# Mutating a minibinder against a glutaredoxin family protein

The surface this binder covers is built mostly from loops, with parts of helices and a strand alongside. It offers two tyrosines, a few aliphatic side chains, two histidines, an arginine and several acidic residues. It belongs to the target, a glutaredoxin family protein from Betaproteobacteria, and the 89-residue minibinder meets it mainly through side chains on its strands.

Target sequence: MTLTLLTRAYCHLCEEMRDALAPIAAAHGAAVVEVDVDADAALEARWGDLVPVLLLGDPACGVEVCHYVLDRGRAEAVLRADRLAGGAEIR

Starting binder: QSYELEFIDEEGNDVVMYLAQGIAHFPVREPNGDTYIAQFKVRDDELVDPSYYARVRGRVRPLSEEEERRLLEYAERVFRELLRRIRAQ

Backbone model:
């Protein structure tokens, strides 16, 4: 499972979300990819006013989990759902 | 809950303030495309803990002290007006 954290330079809230997300991602074995929103005009146009943004999946078709402030409950819920889906097998 | 106030000011800037989740996000977009942004936490009806930056021709830079002061003063005026509108509903 990959989470994308959209960030930008000079962003206090981005540092806060990164720090809050790190232990949650580690506890679930999830990879976090940070993407500078200003390196891609399409990302900036779509997400620039919402940074920091946490997405489930890649930026092109990923689903927003939260923005501005980490929603811990929602982040943990999406990570739990992925683990259950990946581990389930029914005869 | 979220709230927003958007208008075009006397210099032609597209001005927006977004309030959500105890955060005020305040972009001021000049007609030439340059954008000046302040982001604050909102506490006790005040704007605190600011971050400031500009986007100029696709590049992000910090603001000077004078730019910060001017943007803060502007943000505070818009914030007071937005609070007034929220409370008048």
């Amino acid at each position: 499972m990959t989470l994308t954290l959209l960030t930008r330079a000079y962003c206090h809230l981005c540092e806060e979300m990164r720090d809050a997300l790190a232990p949650i991602a580690a506890a679930h074995g999830a990879a976090v990819v940070e993407v500078d929103v200003d390196a891609d005009a399409a990302l900036e146009a779509r997400w620039g006013d919402l940074v920091p943004v946490l997405l489930l999946g890649d930026p092109a078709c990923g689903v927003e989990v939260c923005h501005y402030v980490l929603d811990r409950g929602r982040a943990e819920a999406v990570l739990r759902a992925d683990r259950l889906a990946g581990g389930a097998e029914i005869r | 809950q979220s709230y927003e106030l958007e208008f075009i000011d006397e210099e032609g800037n597209d001005v927006v303030m977004y309030l959500a989740q105890g955060i005020a996000h305040f972009p001021v977009r000049e007609p030439n495309g340059d954008t000046y942004i302040a982001q604050f936490k909102v506490r006790d009806d005040e704007l605190v803990d600011p971050s400031y930056y500009a986007r100029v021709r696709g590049r992000v830079r910090p603001l000077s002290e004078e730019e910060e002061r001017r943007l803060l003063e502007y943000a505070e005026r818009v914030f007071r007006e937005l609070l007034r509108r929220i409370r008048a509903q």

All structures and binding effects described here are computed, not measured. Each round mutates the template, meaning the best design so far, and is compared with it.

## Round 1: I23M+Y53D

With I23M+Y53D, predicted binding to the target is greatly diminished. Binder I23 sits against target L13, Y68 and V69, while binder Y53 hydrogen-bonds to target R8 and rests on R8 and Y10. The variant cannot be placed reliably, so its contacts are unknown. Flexible methionine may fit the hydrophobic patch less well, or aspartate may be a poor neighbor for target Y10, but the two effects cannot be separated. The starting design remains the template.

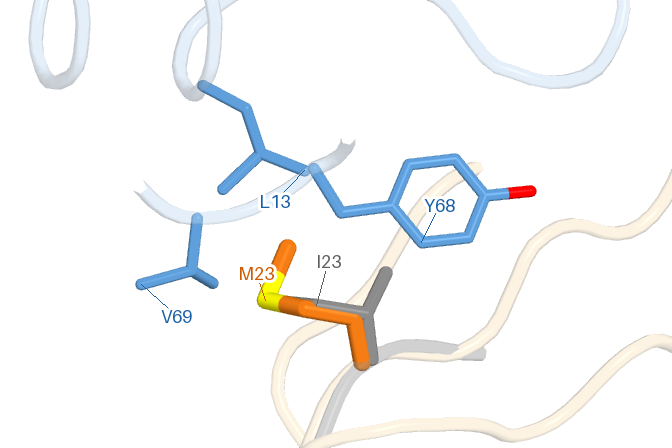
I23M overlaid on the earlier pose, with the old side chain in gray, the new one in orange and target L13, Y68 and V69 in blue. Here and below, any dashes link polar atoms that lie close in one sampled model; the description keeps to bonds found in a majority of the models.

## Round 2: Q21Y

Consider Q21Y. Relative to the template, predicted affinity is raised. In a binder loop, Q21 hydrogen-bonds to the backbone of target H67. Tyrosine gives up that bond and lies against H67 instead, and binder A20 gains contact with target Y68. A broad ring probably covers this part of the site better than an amide does. Q21Y is carried forward.

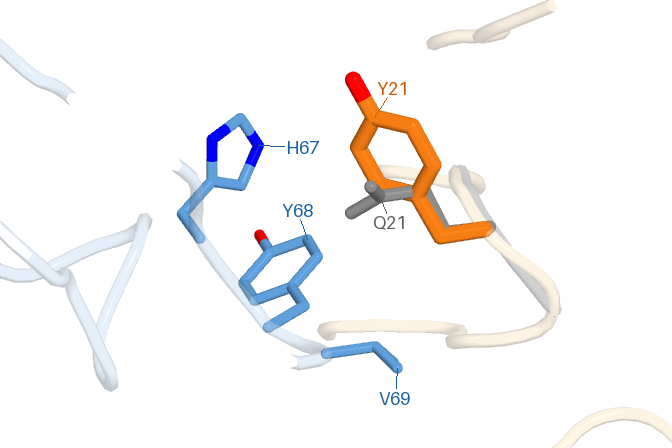
Q21Y beside target H67, Y68 and V69.

## Round 3: H25F

Here is the prediction for H25F: binding is sharply down. On the binder's third strand, H25 hydrogen-bonds to target D49 and nestles against D49 and Y68. No dependable bound structure emerges for the variant. Phenylalanine keeps a ring but lacks histidine's nitrogens, which suggests that this position needs hydrogen bonding as well as bulk. The template keeps H25.

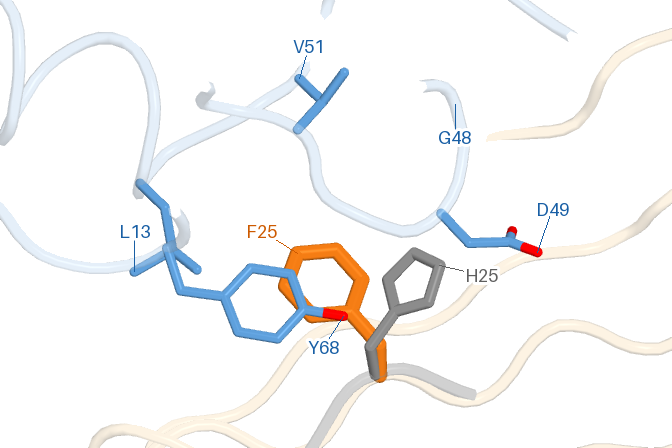
H25F overlaid on the earlier pose, among target L13, G48, D49, V51 and Y68.

## Round 4: P27A+R29Y+Y53F

In the presence of P27A+R29Y+Y53F, modelled binding appears much weaker. Binder P27 only grazes target D49, binder R29 forms a salt bridge with it, and binder Y53 hydrogen-bonds to target R8. The mutations remove both the positive charge at 29 and the hydroxyl at 53. Either loss could matter, as could replacing proline, but the variant's placement is too uncertain to tell. None is kept.

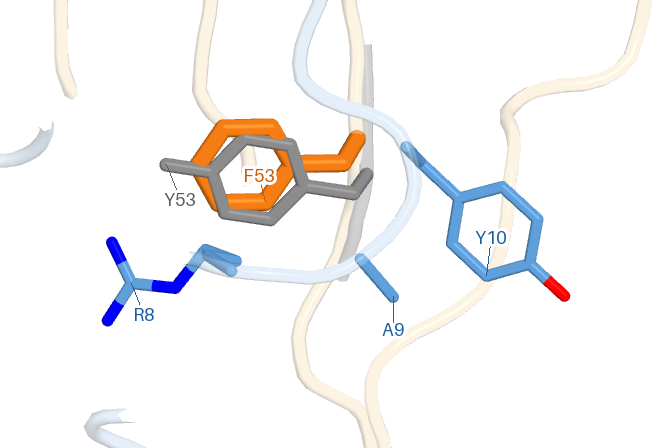
Y53F near target R8, A9 and Y10.

## Round 5: A20D+Y21R+Y53I

Take A20D+Y21R+Y53I. Computed affinity falls far below the template's. Binder A20 and Y21 lie against target Y68 and H67, respectively, and binder Y53 covers target R8 and Y10. The variant has no trustworthy arrangement on the target. Putting charges at two packing positions may be costly, since charged groups resist losing water, though isoleucine at 53 may also contribute. The template stands.

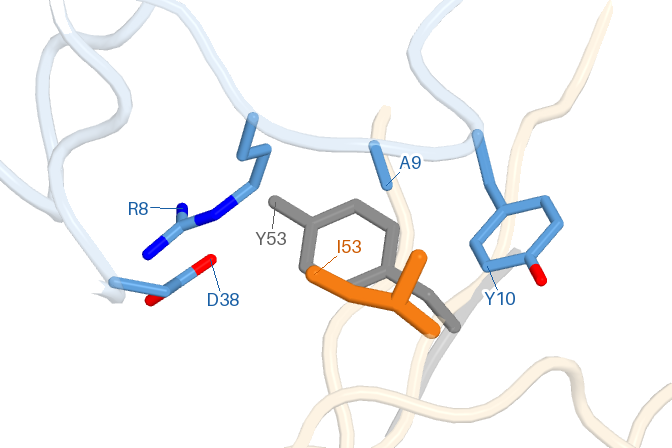
Y53I near target R8, A9, Y10 and D38.

## Round 6: Y18R+H25F+Q39N

The call for Y18R+H25F+Q39N is that predicted binding is far down. Binder position 18 trades packing against target D49 for a hydrogen bond to Y68. Binder F25 still touches both residues but loses the hydrogen bond to D49. Binder N39, one carbon shorter than glutamine, stays against target L13 but no longer bonds to the V51 backbone.

Binder Y21 also leaves target H67, and binder P50 loses its backbone hydrogen bond to target H12. H25F is damaging alone and could account for the drop, so the cost of Q39N is unknown. All three are discarded.

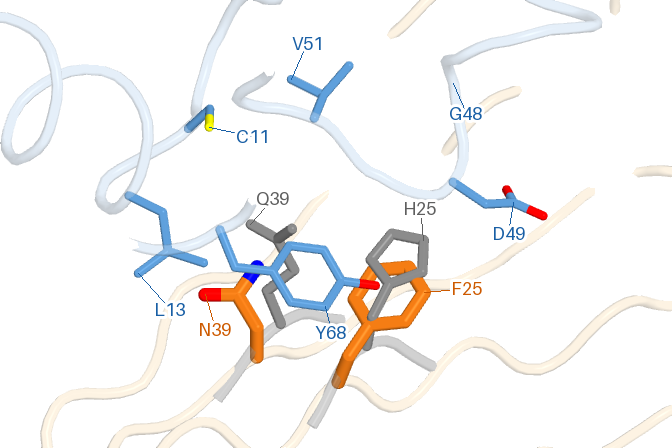
H25F and Q39N among target C11, L13, G48, D49, V51 and Y68.

## Round 7: S2E

With S2E, predicted binding appears unaffected. This position lies in a loop at the binder's N-terminus, where neither serine nor glutamate makes lasting contact with the target. The added charge is probably too remote to matter, and the template keeps serine.

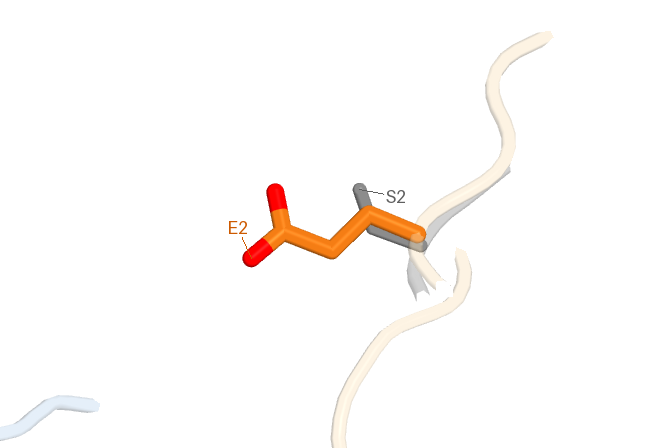
S2E, with no target residue close enough to draw.

## Round 8: H25M

Consider H25M. Expected affinity is greatly lowered relative to the template. Methionine could in principle pack against target D49 and Y68, but it cannot replace histidine's hydrogen bond to D49, and no reliable complex is obtained. An aromatic and a flexible nonpolar replacement now fare alike, strengthening the inference that binder position 25 needs a polar group. H25 stays.

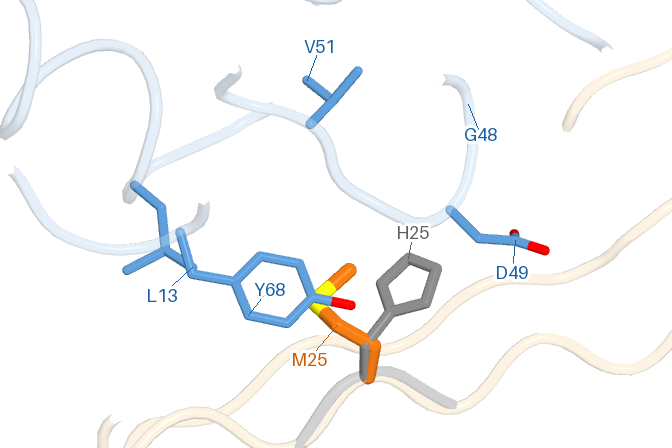
H25M overlaid on the earlier pose, among target L13, G48, D49, V51 and Y68.

## Round 9: Y18R

Here is the prediction for Y18R: binding is about flat. On the binder's second strand, tyrosine rests against target D49, whereas arginine hydrogen-bonds to target Y68. Binder Y21 also picks up contact with target V69. The gains seem roughly to offset the lost packing, and the template is unchanged.

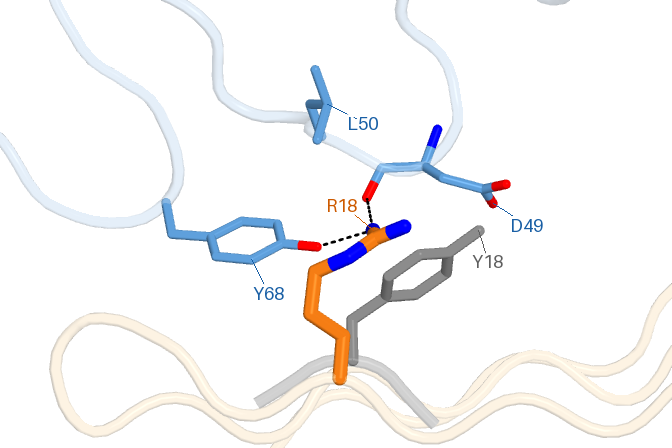
Y18R beside target D49, L50 and Y68.

## Round 10: R29V+R55V

In the presence of R29V+R55V, computed binding is severely diminished. Binder R29 forms a salt bridge with target D49, and binder R55 pairs with target D38 and E44, despite lying near the like charge of target R8. Valines remove that repulsion but cannot form salt bridges, and the variant finds no convincing position. Positive charge facing these acids seems valuable, although neither arginine is tested alone. Both are retained.

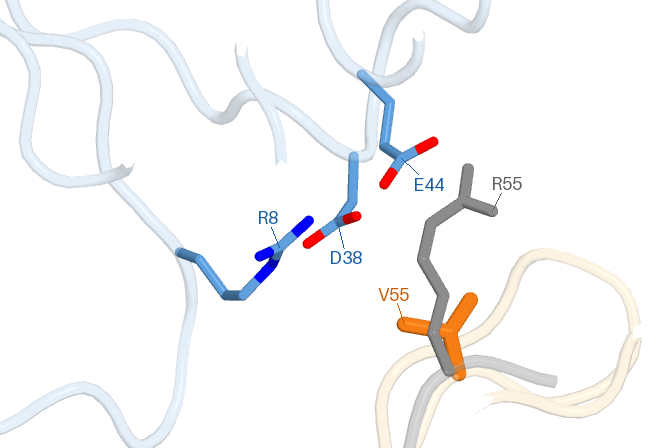
R55V overlaid on the earlier pose, near target R8, D38 and E44.

## Round 11: K41R

Take K41R. Relative to the template, modelled affinity is lowered. From the binder's fourth strand, lysine and arginine both form a salt bridge with target E16, so the local contacts do not explain the decline. Elsewhere, binder A20 loses contact with target Y68, perhaps reflecting a small shift in how the binder sits. The template is unchanged.

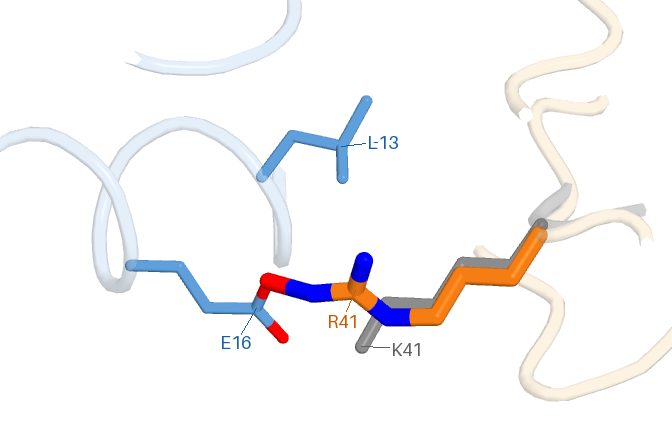
K41R beside target L13 and E16.

## Round 12: P27I+Y53S

For P27I+Y53S, the call is that predicted binding is up. Binder I27 lies against target D49, which proline only brushes. Binder S53 gives up tyrosine's contacts with target R8 but still touches Y10, and binder I37 now meets R8. Binder H25 exchanges a hydrogen bond to target D49 for one to Y68, while still bonding to the D49 backbone.

Fuller packing at 27, a smaller residue at 53, or both may let the surfaces settle together better. Tyrosine at 53 is evidently dispensable in this combination. Both mutations join the template.

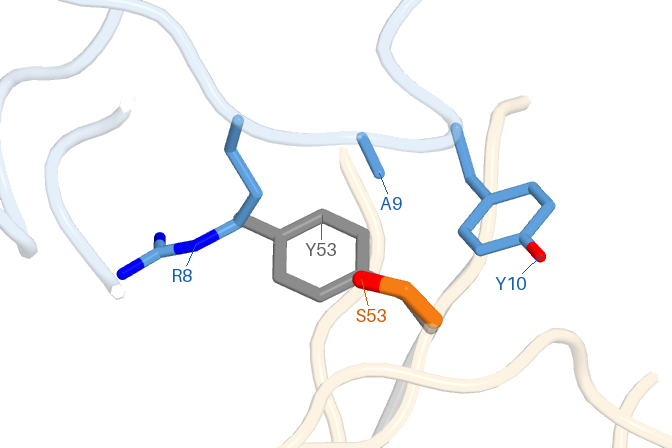
Y53S near target R8, A9 and Y10.

## Round 13: A20V+Y52I

With A20V+Y52I, modelled binding appears far weaker. Binder A20 sits against target Y68, while binder Y52 makes only glancing contact with target Y10. The variant's bound arrangement is unresolved. Valine may be too bulky for the space alanine occupies, or isoleucine may disturb the binder's sixth strand. Neither mutation is adopted.

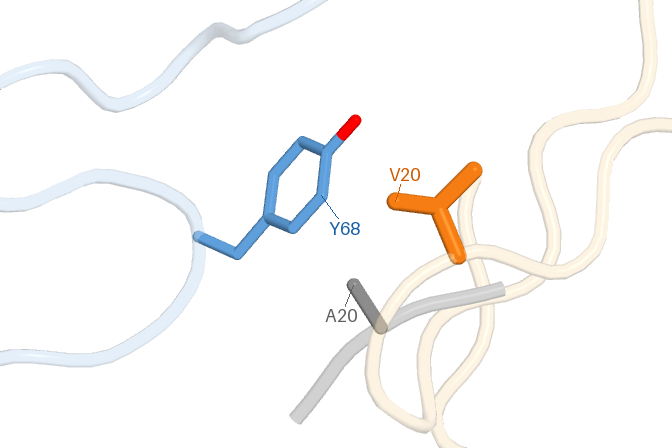
A20V beside target Y68.

## Round 14: Y18R+P50A

Consider Y18R+P50A. Predicted affinity is lower than the template's. In this template, binder Y18 both touches and hydrogen-bonds to target D49. Arginine keeps the packing and forms a salt bridge instead. The backbone hydrogen bond from binder P50 to target H12 disappears with alanine, while binder Y21 gains contact with target V69. Either mutation could be responsible, and both are dropped.

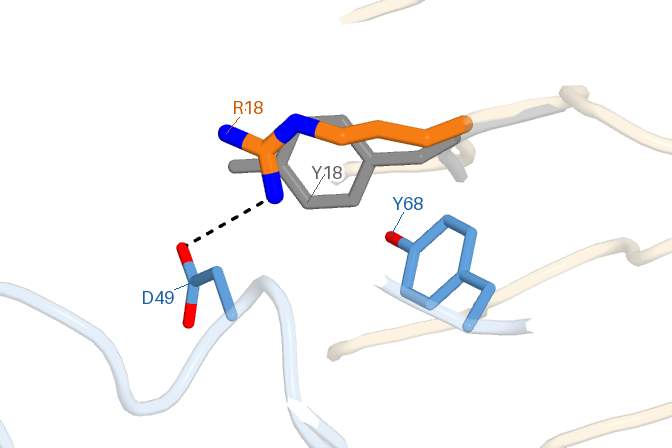
Y18R beside target D49 and Y68.

## Round 15: Y18R

Here is the prediction for Y18R alone on the current template: binding is down. Arginine again replaces the hydrogen bond to target D49 with a salt bridge, so a decline does not require P50A. The same mutation is neutral in round 9, where tyrosine lacks that hydrogen bond and may have less to lose. A new salt bridge is no guarantee of improvement, and the template stands.

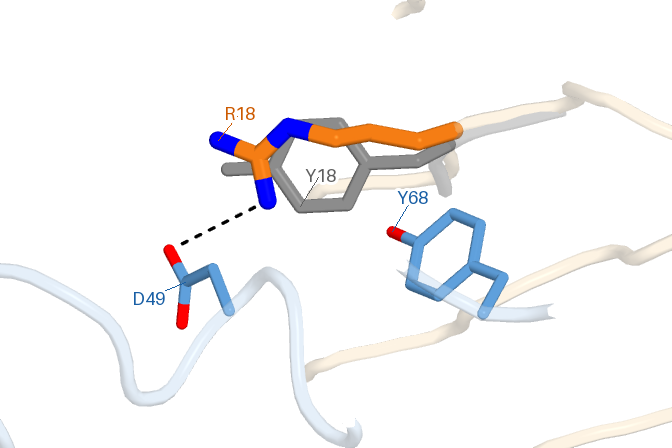
Y18R with target D49 and Y68.

## Round 16: Y18R+I27R+K41R

In the presence of Y18R+I27R+K41R, predicted binding is enhanced. Binder R27 replaces isoleucine's packing against target D49 with a salt bridge. Binder R18 leaves D49 to rest on target L50 and hydrogen-bond to Y68, and binder R41 preserves the bridge to target E16.

Nearby contacts rearrange too. Binder R29 gains a salt bridge with target E44, and binder R55 bonds to the backbone of target D38. Binder H25 regains its earlier hydrogen bond to target D49 while losing those to the D49 backbone and Y68, and binder P50 loses its bond to target H12.

Y18R and K41R bring no gain when tried singly. Perhaps R27 satisfies D49 and frees neighboring arginines for other partners, but I27R is never tested alone, so the credit belongs to the combination. All three are kept.

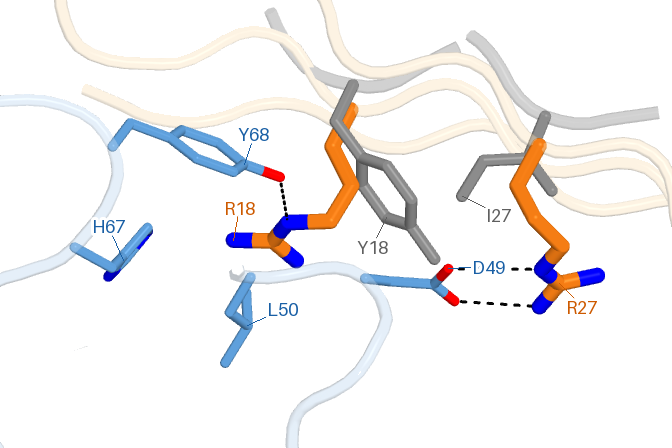
Y18R and I27R among target D49, L50, H67 and Y68.

## The final design

The best design is that of round 16, which carries Y18R+Q21Y+P27R+K41R+Y53S relative to the start. Its predicted binding is far better than the starting design's, and its interface is modelled with confidence.

Final binder: QSYELEFIDEEGNDVVMRLAYGIAHFRVREPNGDTYIAQFRVRDDELVDPSYSARVRGRVRPLSEEEERRLLEYAERVFRELLRRIRAQ

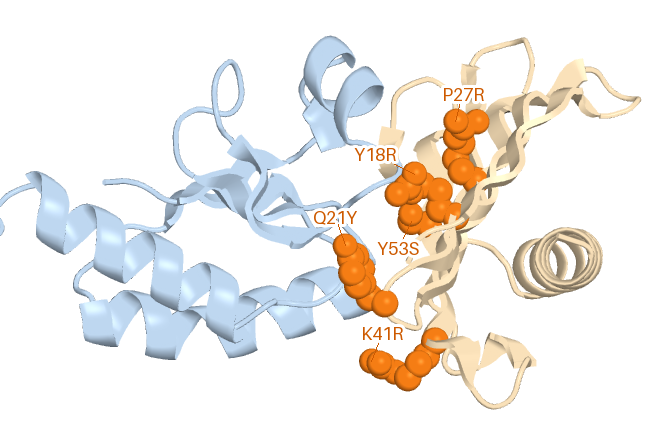
The whole final complex, with the target in pale blue, the binder in pale orange and the side chains that differ from the start as orange spheres.

## What this target wants from a binder

The predictions favor close packing over target L13, H67, Y68 and V69, supplied by binder A20, Y21 and I23. Of these, only tyrosine at 21 has an isolated benefit. Beside target D49 and Y68, they favor histidine at binder position 25, probably because it can both pack and hydrogen-bond. Binder Q39 adds a bond to the target V51 backbone that asparagine does not make.

They also favor positive side chains opposite the target's acids: binder R27 at D49, R29 at E44, R55 at D38 and R41 at E16. Arginines at 18 and 41 are favored only in combination with R27. Around target R8 and Y10, a small serine at binder position 53 is accommodated, with binder I37, V60 and P62 providing further packing.

The clearest thing to avoid is a nonpolar replacement for binder H25. Charges at 20 and 21, valine at 20, methionine at 23 and removal of the arginines at 29 and 55 also accompany large predicted losses, though only in combined mutations. Because a mutation's computed effect can change with its neighbors, it is worth reassessing whenever the template changes.